# Reading a minibinder interface through its mutations

The target is a DUF6894 domain-containing protein from Hyphomicrobiales: MPRFHFNVHDGYSKSDHEGTELPDWKAARTEAIRLAGMLILDEAERIAREPDWHMDVADERGLILFRLDLTIVEAPVTQGWR

The starting binder has 76 residues: SANEVFQLLRKYLRRKLGGIDEEKERFIERLVELFRSLLRAEGIDEDDEEKAMALLRRQRKRFQRRIKRFLERQQQ

Predicted structure:
């Protein structure tokens, strides 16, 4: 089974050295979303303050297959509400 | 082949602990076994990913509290 590495970039340790054996890249995408959901839920207030959060999913060659990005886009009307 | 939910749990715990050392790995395995015992107590098959994932979400705060307590003890 192919092995995938789930590298989260949020200012802490970023490397998934162990990786996970999954049947295919579609399974890796589901796993990435599940992991992201748990981490985002835990860290919602910190991410809201510093919203640069993303995850790169790589294969055993180190090739990045896809990236999950969390983006908060504020409408112009909210400028100055801070 | 390990259940995908258990591998997800290990990845989550390693990320939350912020590094790898022998003590942290032992702690991770204790929490994984706790999760396994919770699955058994509710009669959830380890291969039932939907139910196992639902249990993991319900137990998330328990894991967070244990991680926080563990990290606080290491700083003393």
């Amino acid at each position: 089974m192919p092995r995938f590495h789930f590298n989260v970039h949020d200012g802490y340790s970023k490397s998934d050295h162990e990786g996970t054996e999954l049947p295919d890249w579609k399974a890796a995408r589901t796993e990435a979303i599940r992991l992201a959901g748990m981490l985002i839920l835990d860290e919602a207030e910190r991410i809201a303050r510093e919203p640069d959060w993303h995850m790169d999913v790589a294969d055993e060659r180190g090739l990045i297959l896809f990236r999950l990005d969390l983006t908060i886009v504020e409408a112009p009307v909210t400028q100055g509400w801070r | 082949s390990a259940n995908e939910v258990f591998q997800l749990l290990r990845k989550y715990l390693r990320r939350k602990l912020g590094g790898i050392d022998e003590e942290k790995e032992r702690f991770i395995e204790r929490l994984v076994e706790l999760f396994r015992s919770l699955l058994r107590a509710e009669g959830i098959d380890e291969d039932d990913e939907e139910k196992a994932m639902a249990l993991l979400r319900r137990q998330r705060k328990r894991f967070q509290r244990r991680i926080k307590r563990f990290l606080e003890r290491q700083q003393q």

The site centers on a target helix, where hydrophobic Leu35, Met38 and Leu39 lie between Glu31 and Arg34 at one end and acidic Asp42 and Glu43 at the other. A strand carrying Val8 and Asp10 and a loop including Lys14, Thr20 and Leu22 complete the surface. The binder docks with its first and third helices.

All structures and binding changes here come from computational prediction, not measurement. Each trial mutates the parent sequence, meaning the best binder so far.

## Trial 1

Q: Do Lys11→Ala and Glu49→Asp reduce the binder's affinity for the target?

A: No, predicted affinity increases. In helix 1, alanine gives up lysine's salt bridge to target Glu31 and hydrogen bond to Thr20, while the shorter Asp49 in helix 3 hardly reaches target Arg34. However, binder Tyr12 gains contact with target Leu35, so removing bulk may let helix 1 settle closer. Both mutations carry forward.

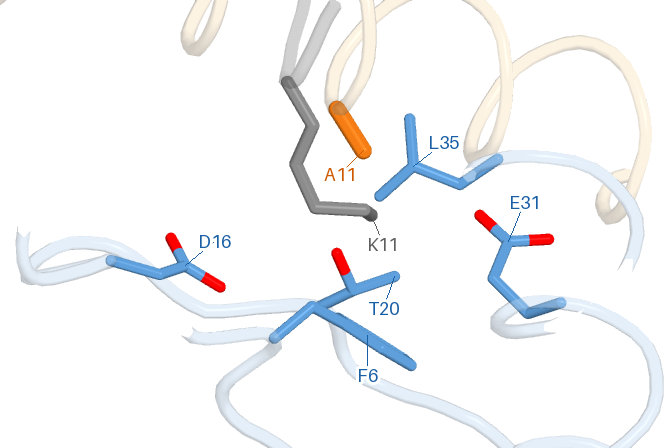
Lys11→Ala near target Thr20, Glu31 and Leu35, with the old side chain gray, the new one orange and target residues blue. Dashes in these pictures mark polar contacts in a single prediction; a bond that most other predictions lack is treated as absent in the text.

## Trial 2

Q: What do Glu4→Pro and Met53→His mean for target engagement?

A: Stronger engagement is predicted. Glu4 only grazes the target, whereas proline rests against target Leu22 and Glu31. His53 keeps methionine's packing against target Arg34 and adds hydrogen bonds to it and Glu31, plausibly suiting this charged patch better. Either mutation could be responsible, and both join the parent sequence.

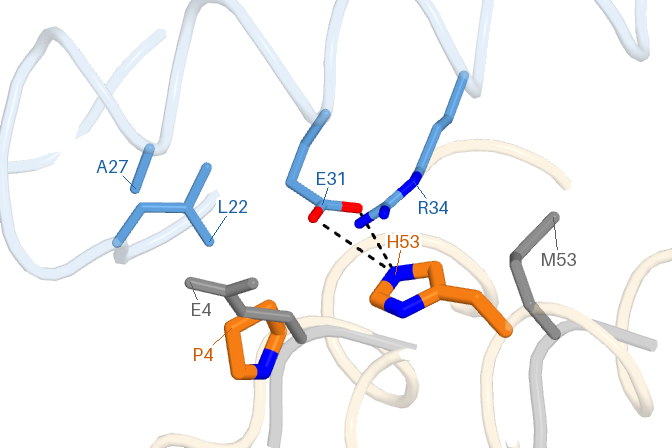
Met53→His and Glu4→Pro beside target Leu22, Glu31 and Arg34.

## Trial 3

Q: Do Arg15→His and Gly19→Glu weaken the interaction?

A: No, the modelled interaction is essentially unaffected. Histidine trades arginine's salt bridge with target Asp10 for a hydrogen bond and still lies against Val8 and Leu39. Binder loop position 19 makes no lasting contact either way. The parent sequence stays.

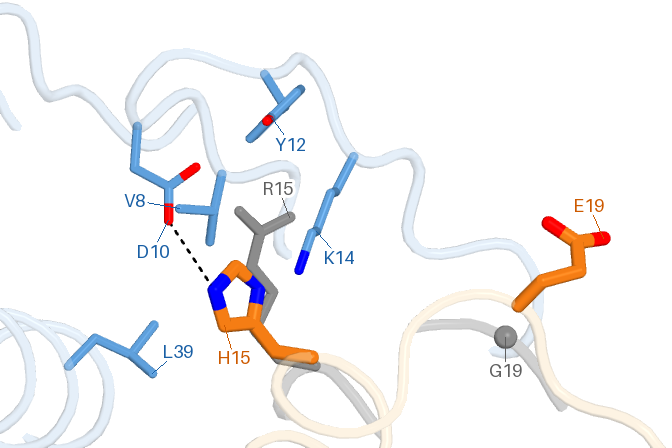
Arg15→His and Gly19→Glu with target Val8, Asp10, Lys14 and Leu39.

## Trial 4

Q: How do Ala2→Glu, Pro4→Tyr, Arg15→His and Gln64→Arg affect binding?

A: Negligibly, by prediction, so none is kept. Glu2 is free of the target, Tyr4 retains contact with target Leu22, and His15 with target Val8 and Leu39. In helix 3, Arg64 hydrogen-bonds to target Asp42 as glutamine does, though now to its backbone.

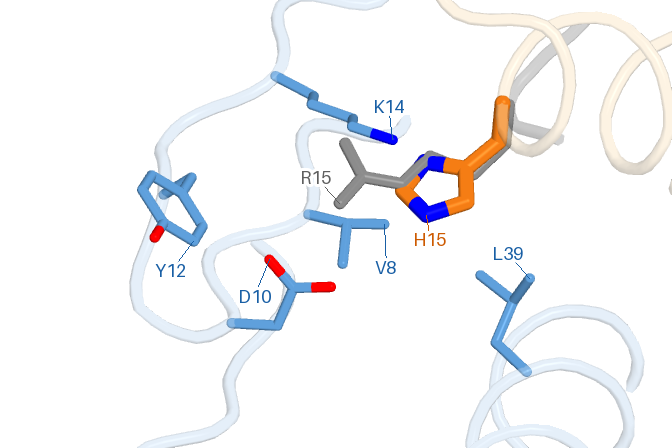
Arg15→His among target Val8, Asp10, Lys14 and Leu39.

## Trial 5

Q: Are Lys16→Asn and Ile20→Ser harmful or helpful to the complex?

A: Harmful, as modelled, and both are dropped. Short, neutral asparagine loses lysine's salt bridges to target Asp42 and Glu43. That loss may outweigh the new contact between Ser20, in the binder's loop, and target Glu18.

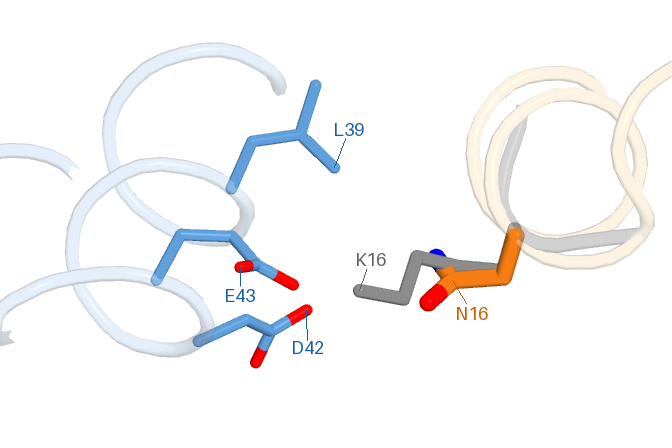
Lys16→Asn opposite target Leu39, Asp42 and Glu43.

## Trial 6

Q: Keep, cut or indifferent: Tyr12→Arg, His53→Tyr, Arg60→Tyr and Gln64→Tyr?

A: Cut; predicted binding worsens greatly, and the binder docks differently. Arg12 pairs with target Asp42 and Glu43, leaving target Leu35, Met38 and Leu39 to binder Tyr60. Positions 53 and 64 swap ends of the target helix. With so much rearranged, no single mutation can be blamed.

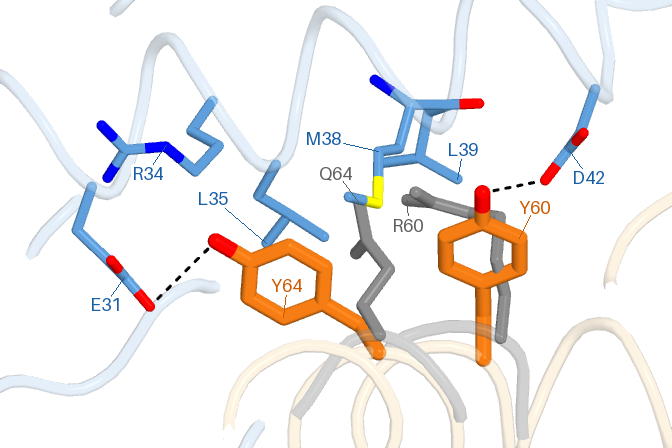
Arg60→Tyr and Gln64→Tyr near target Glu31, Met38 and Asp42, with the old binder laid onto the new pose.

## Trial 7

Q: Do Arg15→Met and Gln64→Tyr lower affinity?

A: No, computed affinity seems steady, and the parent sequence stands. Methionine loses the salt bridge to target Asp10 but preserves packing against Val8 and Leu39, suggesting that position 15 can do without a positive charge. Tyr64 still touches target Asp42, without glutamine's hydrogen bond.

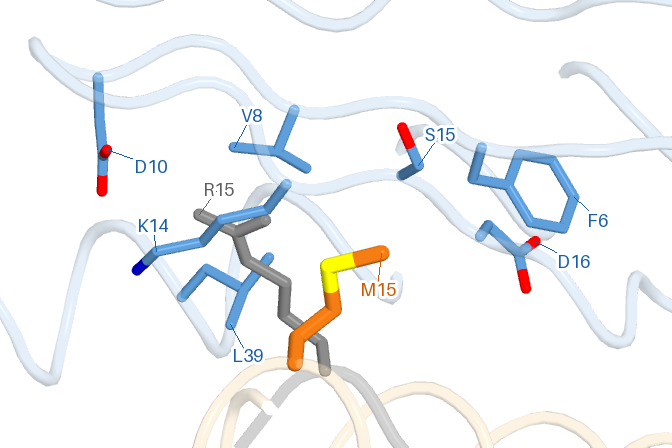
Arg15→Met beside target Val8, Asp10, Lys14 and Leu39.

## Trial 8

Q: What follows for engagement from Ala2→Glu and Arg66→Ala?

A: No change is expected, and neither is retained. Ala2 merely brushes target Met1, and glutamate finds no stable partner. Position 66, in helix 3, stays off the interface with either side chain.

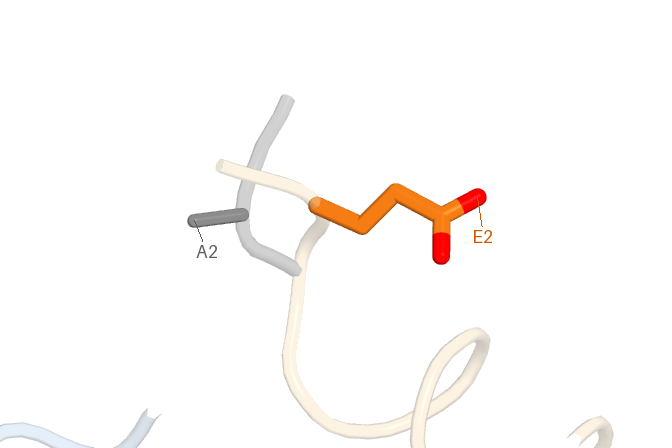
Ala2→Glu, with the old binder laid onto the new pose and no target residue close enough to draw.

## Trial 9

Q: Do Pro4→Asp and Leu56→Glu loosen the interaction?

A: Yes, the predicted interaction weakens sharply, so both are discarded. In the parent sequence, Pro4 meets target Leu22 and Glu31, and Leu56 meets target Met38. Carboxylates probably fit these nonpolar or acidic neighbors poorly, but the variant's placement is too uncertain to read new contacts.

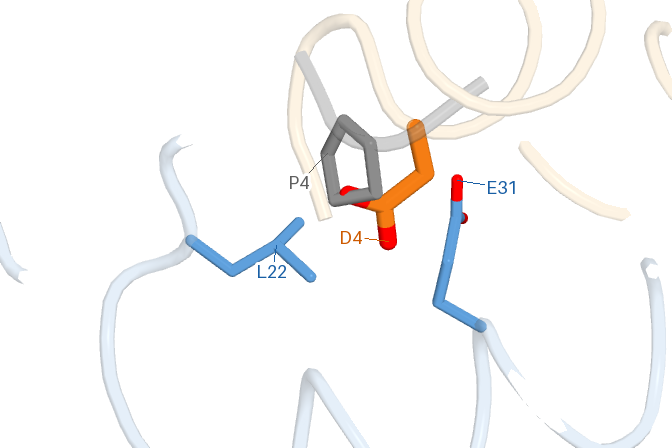
Pro4→Asp with target Leu22 and Glu31.

## Trial 10

Q: What impact do Tyr12→Glu and Lys16→Glu have on binding?

A: A strongly negative one is predicted, with no reliable docking. The mutations remove the ring covering target Leu35, Met38 and Leu39 and the charge paired with Asp42 and Glu43. The new glutamates may also repel those target acids. Neither is kept.

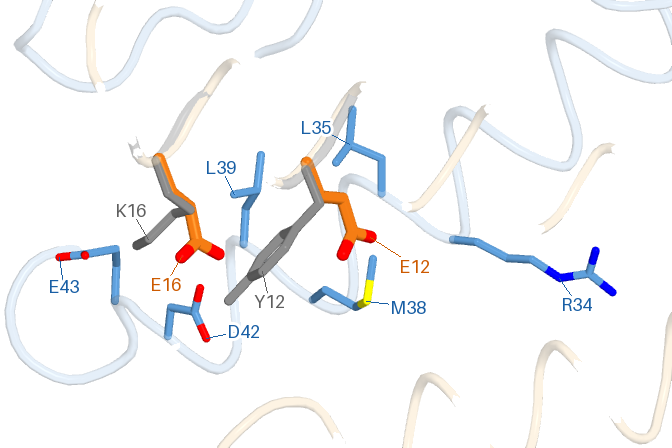
Tyr12→Glu and Lys16→Glu near target Leu39, Asp42 and Glu43, with the variant laid onto the earlier pose.

## Trial 11

Q: Do Ala2→Tyr, Arg15→Val, Lys16→Tyr and Gly19→Glu help or harm the complex?

A: Neither; the prediction is roughly neutral, leaving the parent sequence unchanged. Tyr16 loses lysine's salt bridges but lies against target Leu39 and hydrogen-bonds to Asp42, perhaps compensating where asparagine cannot. Val15 keeps contact with target Leu39, Tyr2 leans on target Met1, and Glu19 remains unengaged.

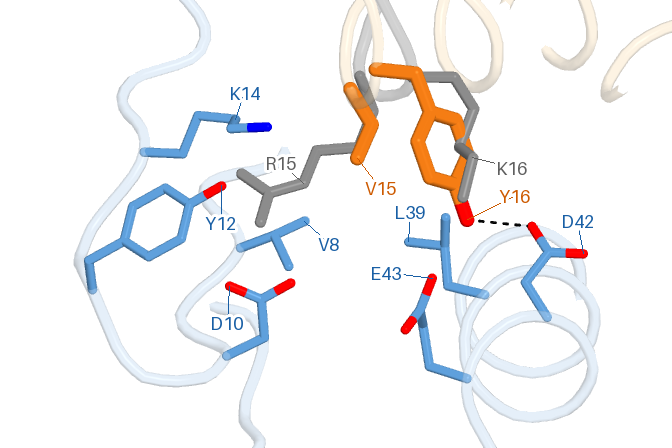
Arg15→Val and Lys16→Tyr facing target Val8, Leu39, Asp42 and Glu43.

## Trial 12

Q: What is the call on His53→Asp and Gln64→His: keep, cut or indifferent?

A: Cut; computed binding worsens. Asp53 forms a salt bridge with target Arg34 but loses the hydrogen bond to Glu31, while His64 loses glutamine's hydrogen bond to target Asp42. The new charge pair apparently does not cover these losses.

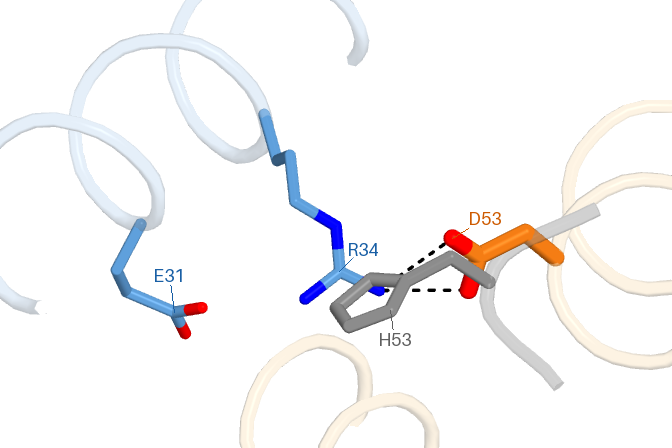
His53→Asp beside target Glu31 and Arg34.

## Trial 13

Q: Do Ala2→Gln, Gly18→Asp, Gly19→Glu and His53→Val reduce affinity?

A: Yes, predicted affinity decreases, and the set is dropped. Valine touches target Arg34 but cannot make histidine's hydrogen bonds, a plausible cost. In the binder's loop, Asp18 gains a salt bridge to target Lys14, although replacing flexible glycines could carry its own penalty. Gln2 and Glu19 hold no stable contacts.

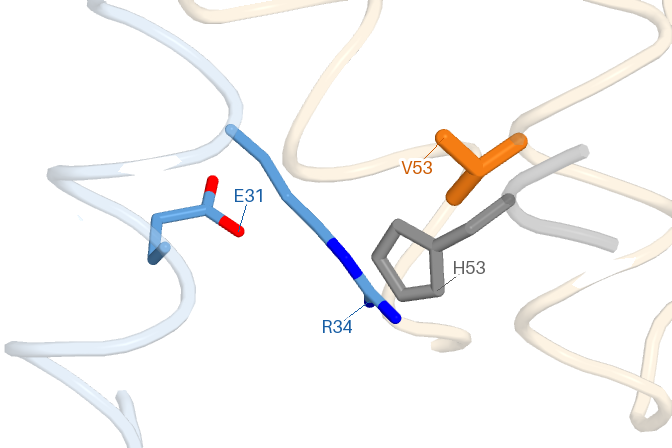
His53→Val next to target Glu31 and Arg34.

## Trial 14

Q: How should engagement respond to Leu8→Tyr and Ile20→Tyr?

A: Much weaker engagement is expected, so neither carries forward. Leu8 sits against target Arg34 and Leu35; tyrosine keeps both contacts, hydrogen-bonds to their backbones and reaches Met38. Tyr20 meets target His17, while binder Pro4 loses target Glu31. These contacts do not explain so large a drop.

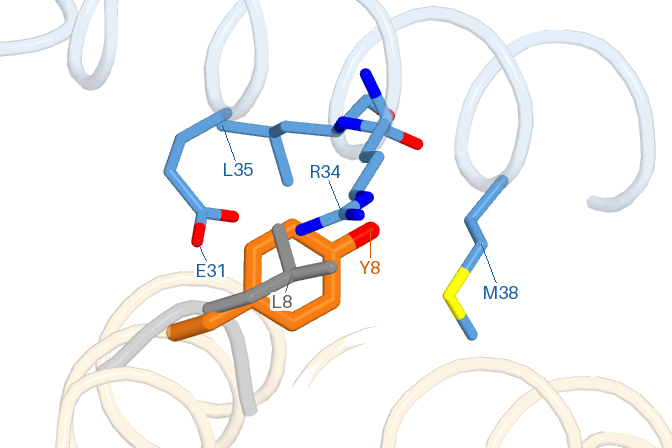
Leu8→Tyr against target Glu31, Arg34, Leu35 and Met38.

## Trial 15

Q: Do His53→Met and Gln64→Ser weaken the interaction?

A: Yes, the modelled interaction weakens, and the parent sequence stays. Restoring methionine preserves packing against target Arg34 but removes the hydrogen bonds to it and Glu31. Short Ser64 scarcely reaches target Asp42. Lost polar contacts at either end of the target helix could account for the decline.

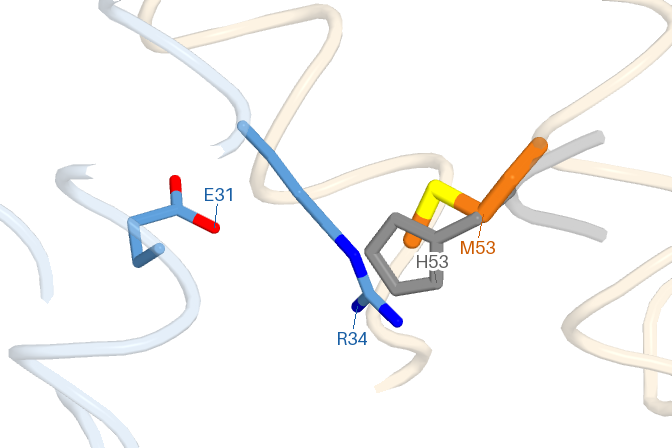
His53→Met near target Glu31 and Arg34.

## Trial 16

Q: How does binding fare with Ala2→Leu, Gln7→Arg, Tyr12→Met and Asp49→Ser?

A: Far worse, by prediction, and all are discarded. In the parent sequence, Gln7 touches target Thr20, Asp49 pairs with target Arg34, and Tyr12 spans the hydrophobic patch while hydrogen-bonding to target Asp42. Losing that tyrosine is a reasonable suspect, but there is no trustworthy complex to check.

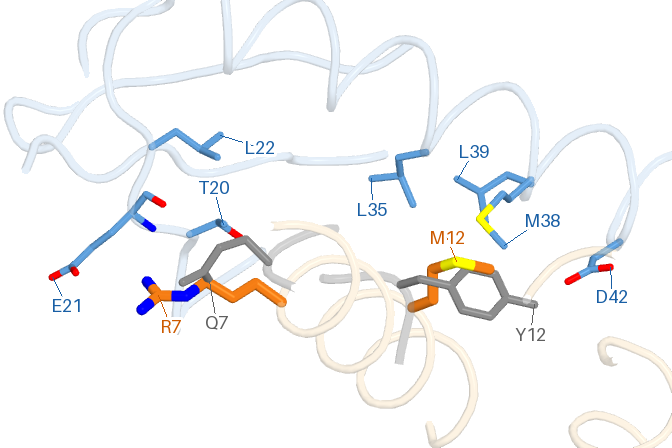
Tyr12→Met and Gln7→Arg with target Thr20, Leu35, Met38 and Asp42.

## Trial 17

Q: Are Gln7→Arg and Arg15→Glu helpful or harmful?

A: Very harmful in the prediction, which cannot place the binder with confidence. Glutamate may repel target Asp10, arginine's former partner. Alternatively, Arg7 may fit poorly by target Thr20, since it also appears in the previous trial. Neither is adopted.

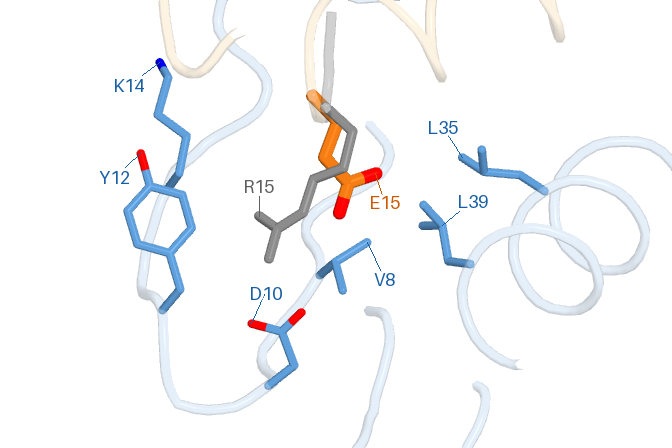
Arg15→Glu near target Val8, Asp10 and Leu39, with the variant laid onto the earlier pose.

## Trial 18

Q: Keep, cut or indifferent: Arg15→His, Leu38→Met, Gln64→Arg and Ile67→Ala?

A: Keep; predicted binding improves. Arg64 adds salt bridges to target Asp42 and Glu43, while His15 gives up target Asp10 and nestles against Val8, Lys14 and Leu39. Both mutations also occur in the neutral trial 4, where Arg64 lacks those bridges. Binder Met38 and Ala67 lie off the interface but might help by adjusting how helices 2 and 3 sit.

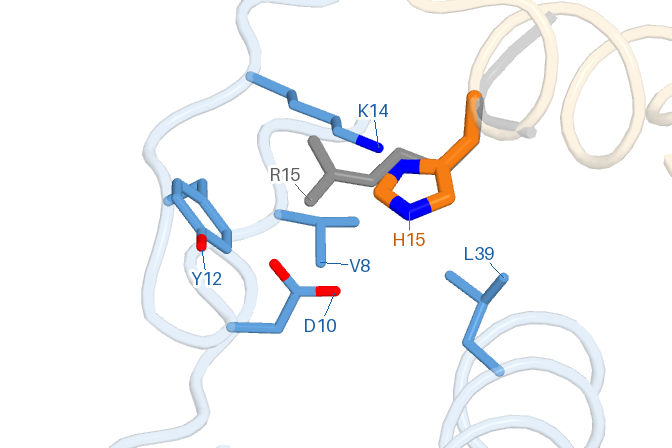
Arg15→His alongside target Val8, Asp10, Lys14 and Leu39.

## What this target wants from a binder

The best design combines trials 1, 2 and 18, and its confidently modelled interface is predicted to be far better than the starting one: SANPVFQLLRAYLRHKLGGIDEEKERFIERLVELFRSMLRAEGIDEDDDEKAHALLRRQRKRFRRRAKRFLERQQQ

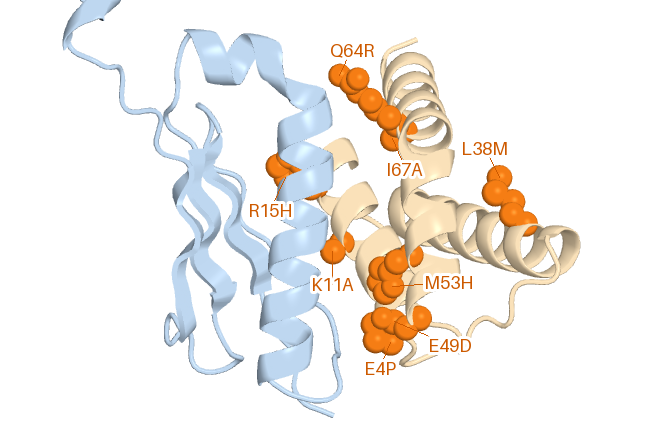
The whole final complex, with the target pale blue, the binder pale orange and side chains that differ from the start as orange spheres.

The predictions favor a hydrophobic center, with binder Leu8, Tyr12 and Leu56 covering target Leu35, Met38 and Leu39. Every variant replacing one of them fares far worse, though always alongside other mutations.

At the acidic end of the target helix, they favor positive side chains: binder Lys16, Arg60 and Arg64 around target Asp42 and Glu43. At the other end, they favor a hydrogen-bonding partner for both target Glu31 and Arg34, supplied by binder His53. Compact Pro4 and Ala11 accompany gains, and binder position 15 accepts histidine, methionine or valine, each still touching target Leu39.

The patterns to avoid, all inferred from combined mutations, are acids at binder positions 12, 15, 16 and 56, aspartate at 4, arginine at 7, tyrosine at 8, and the loss of His53.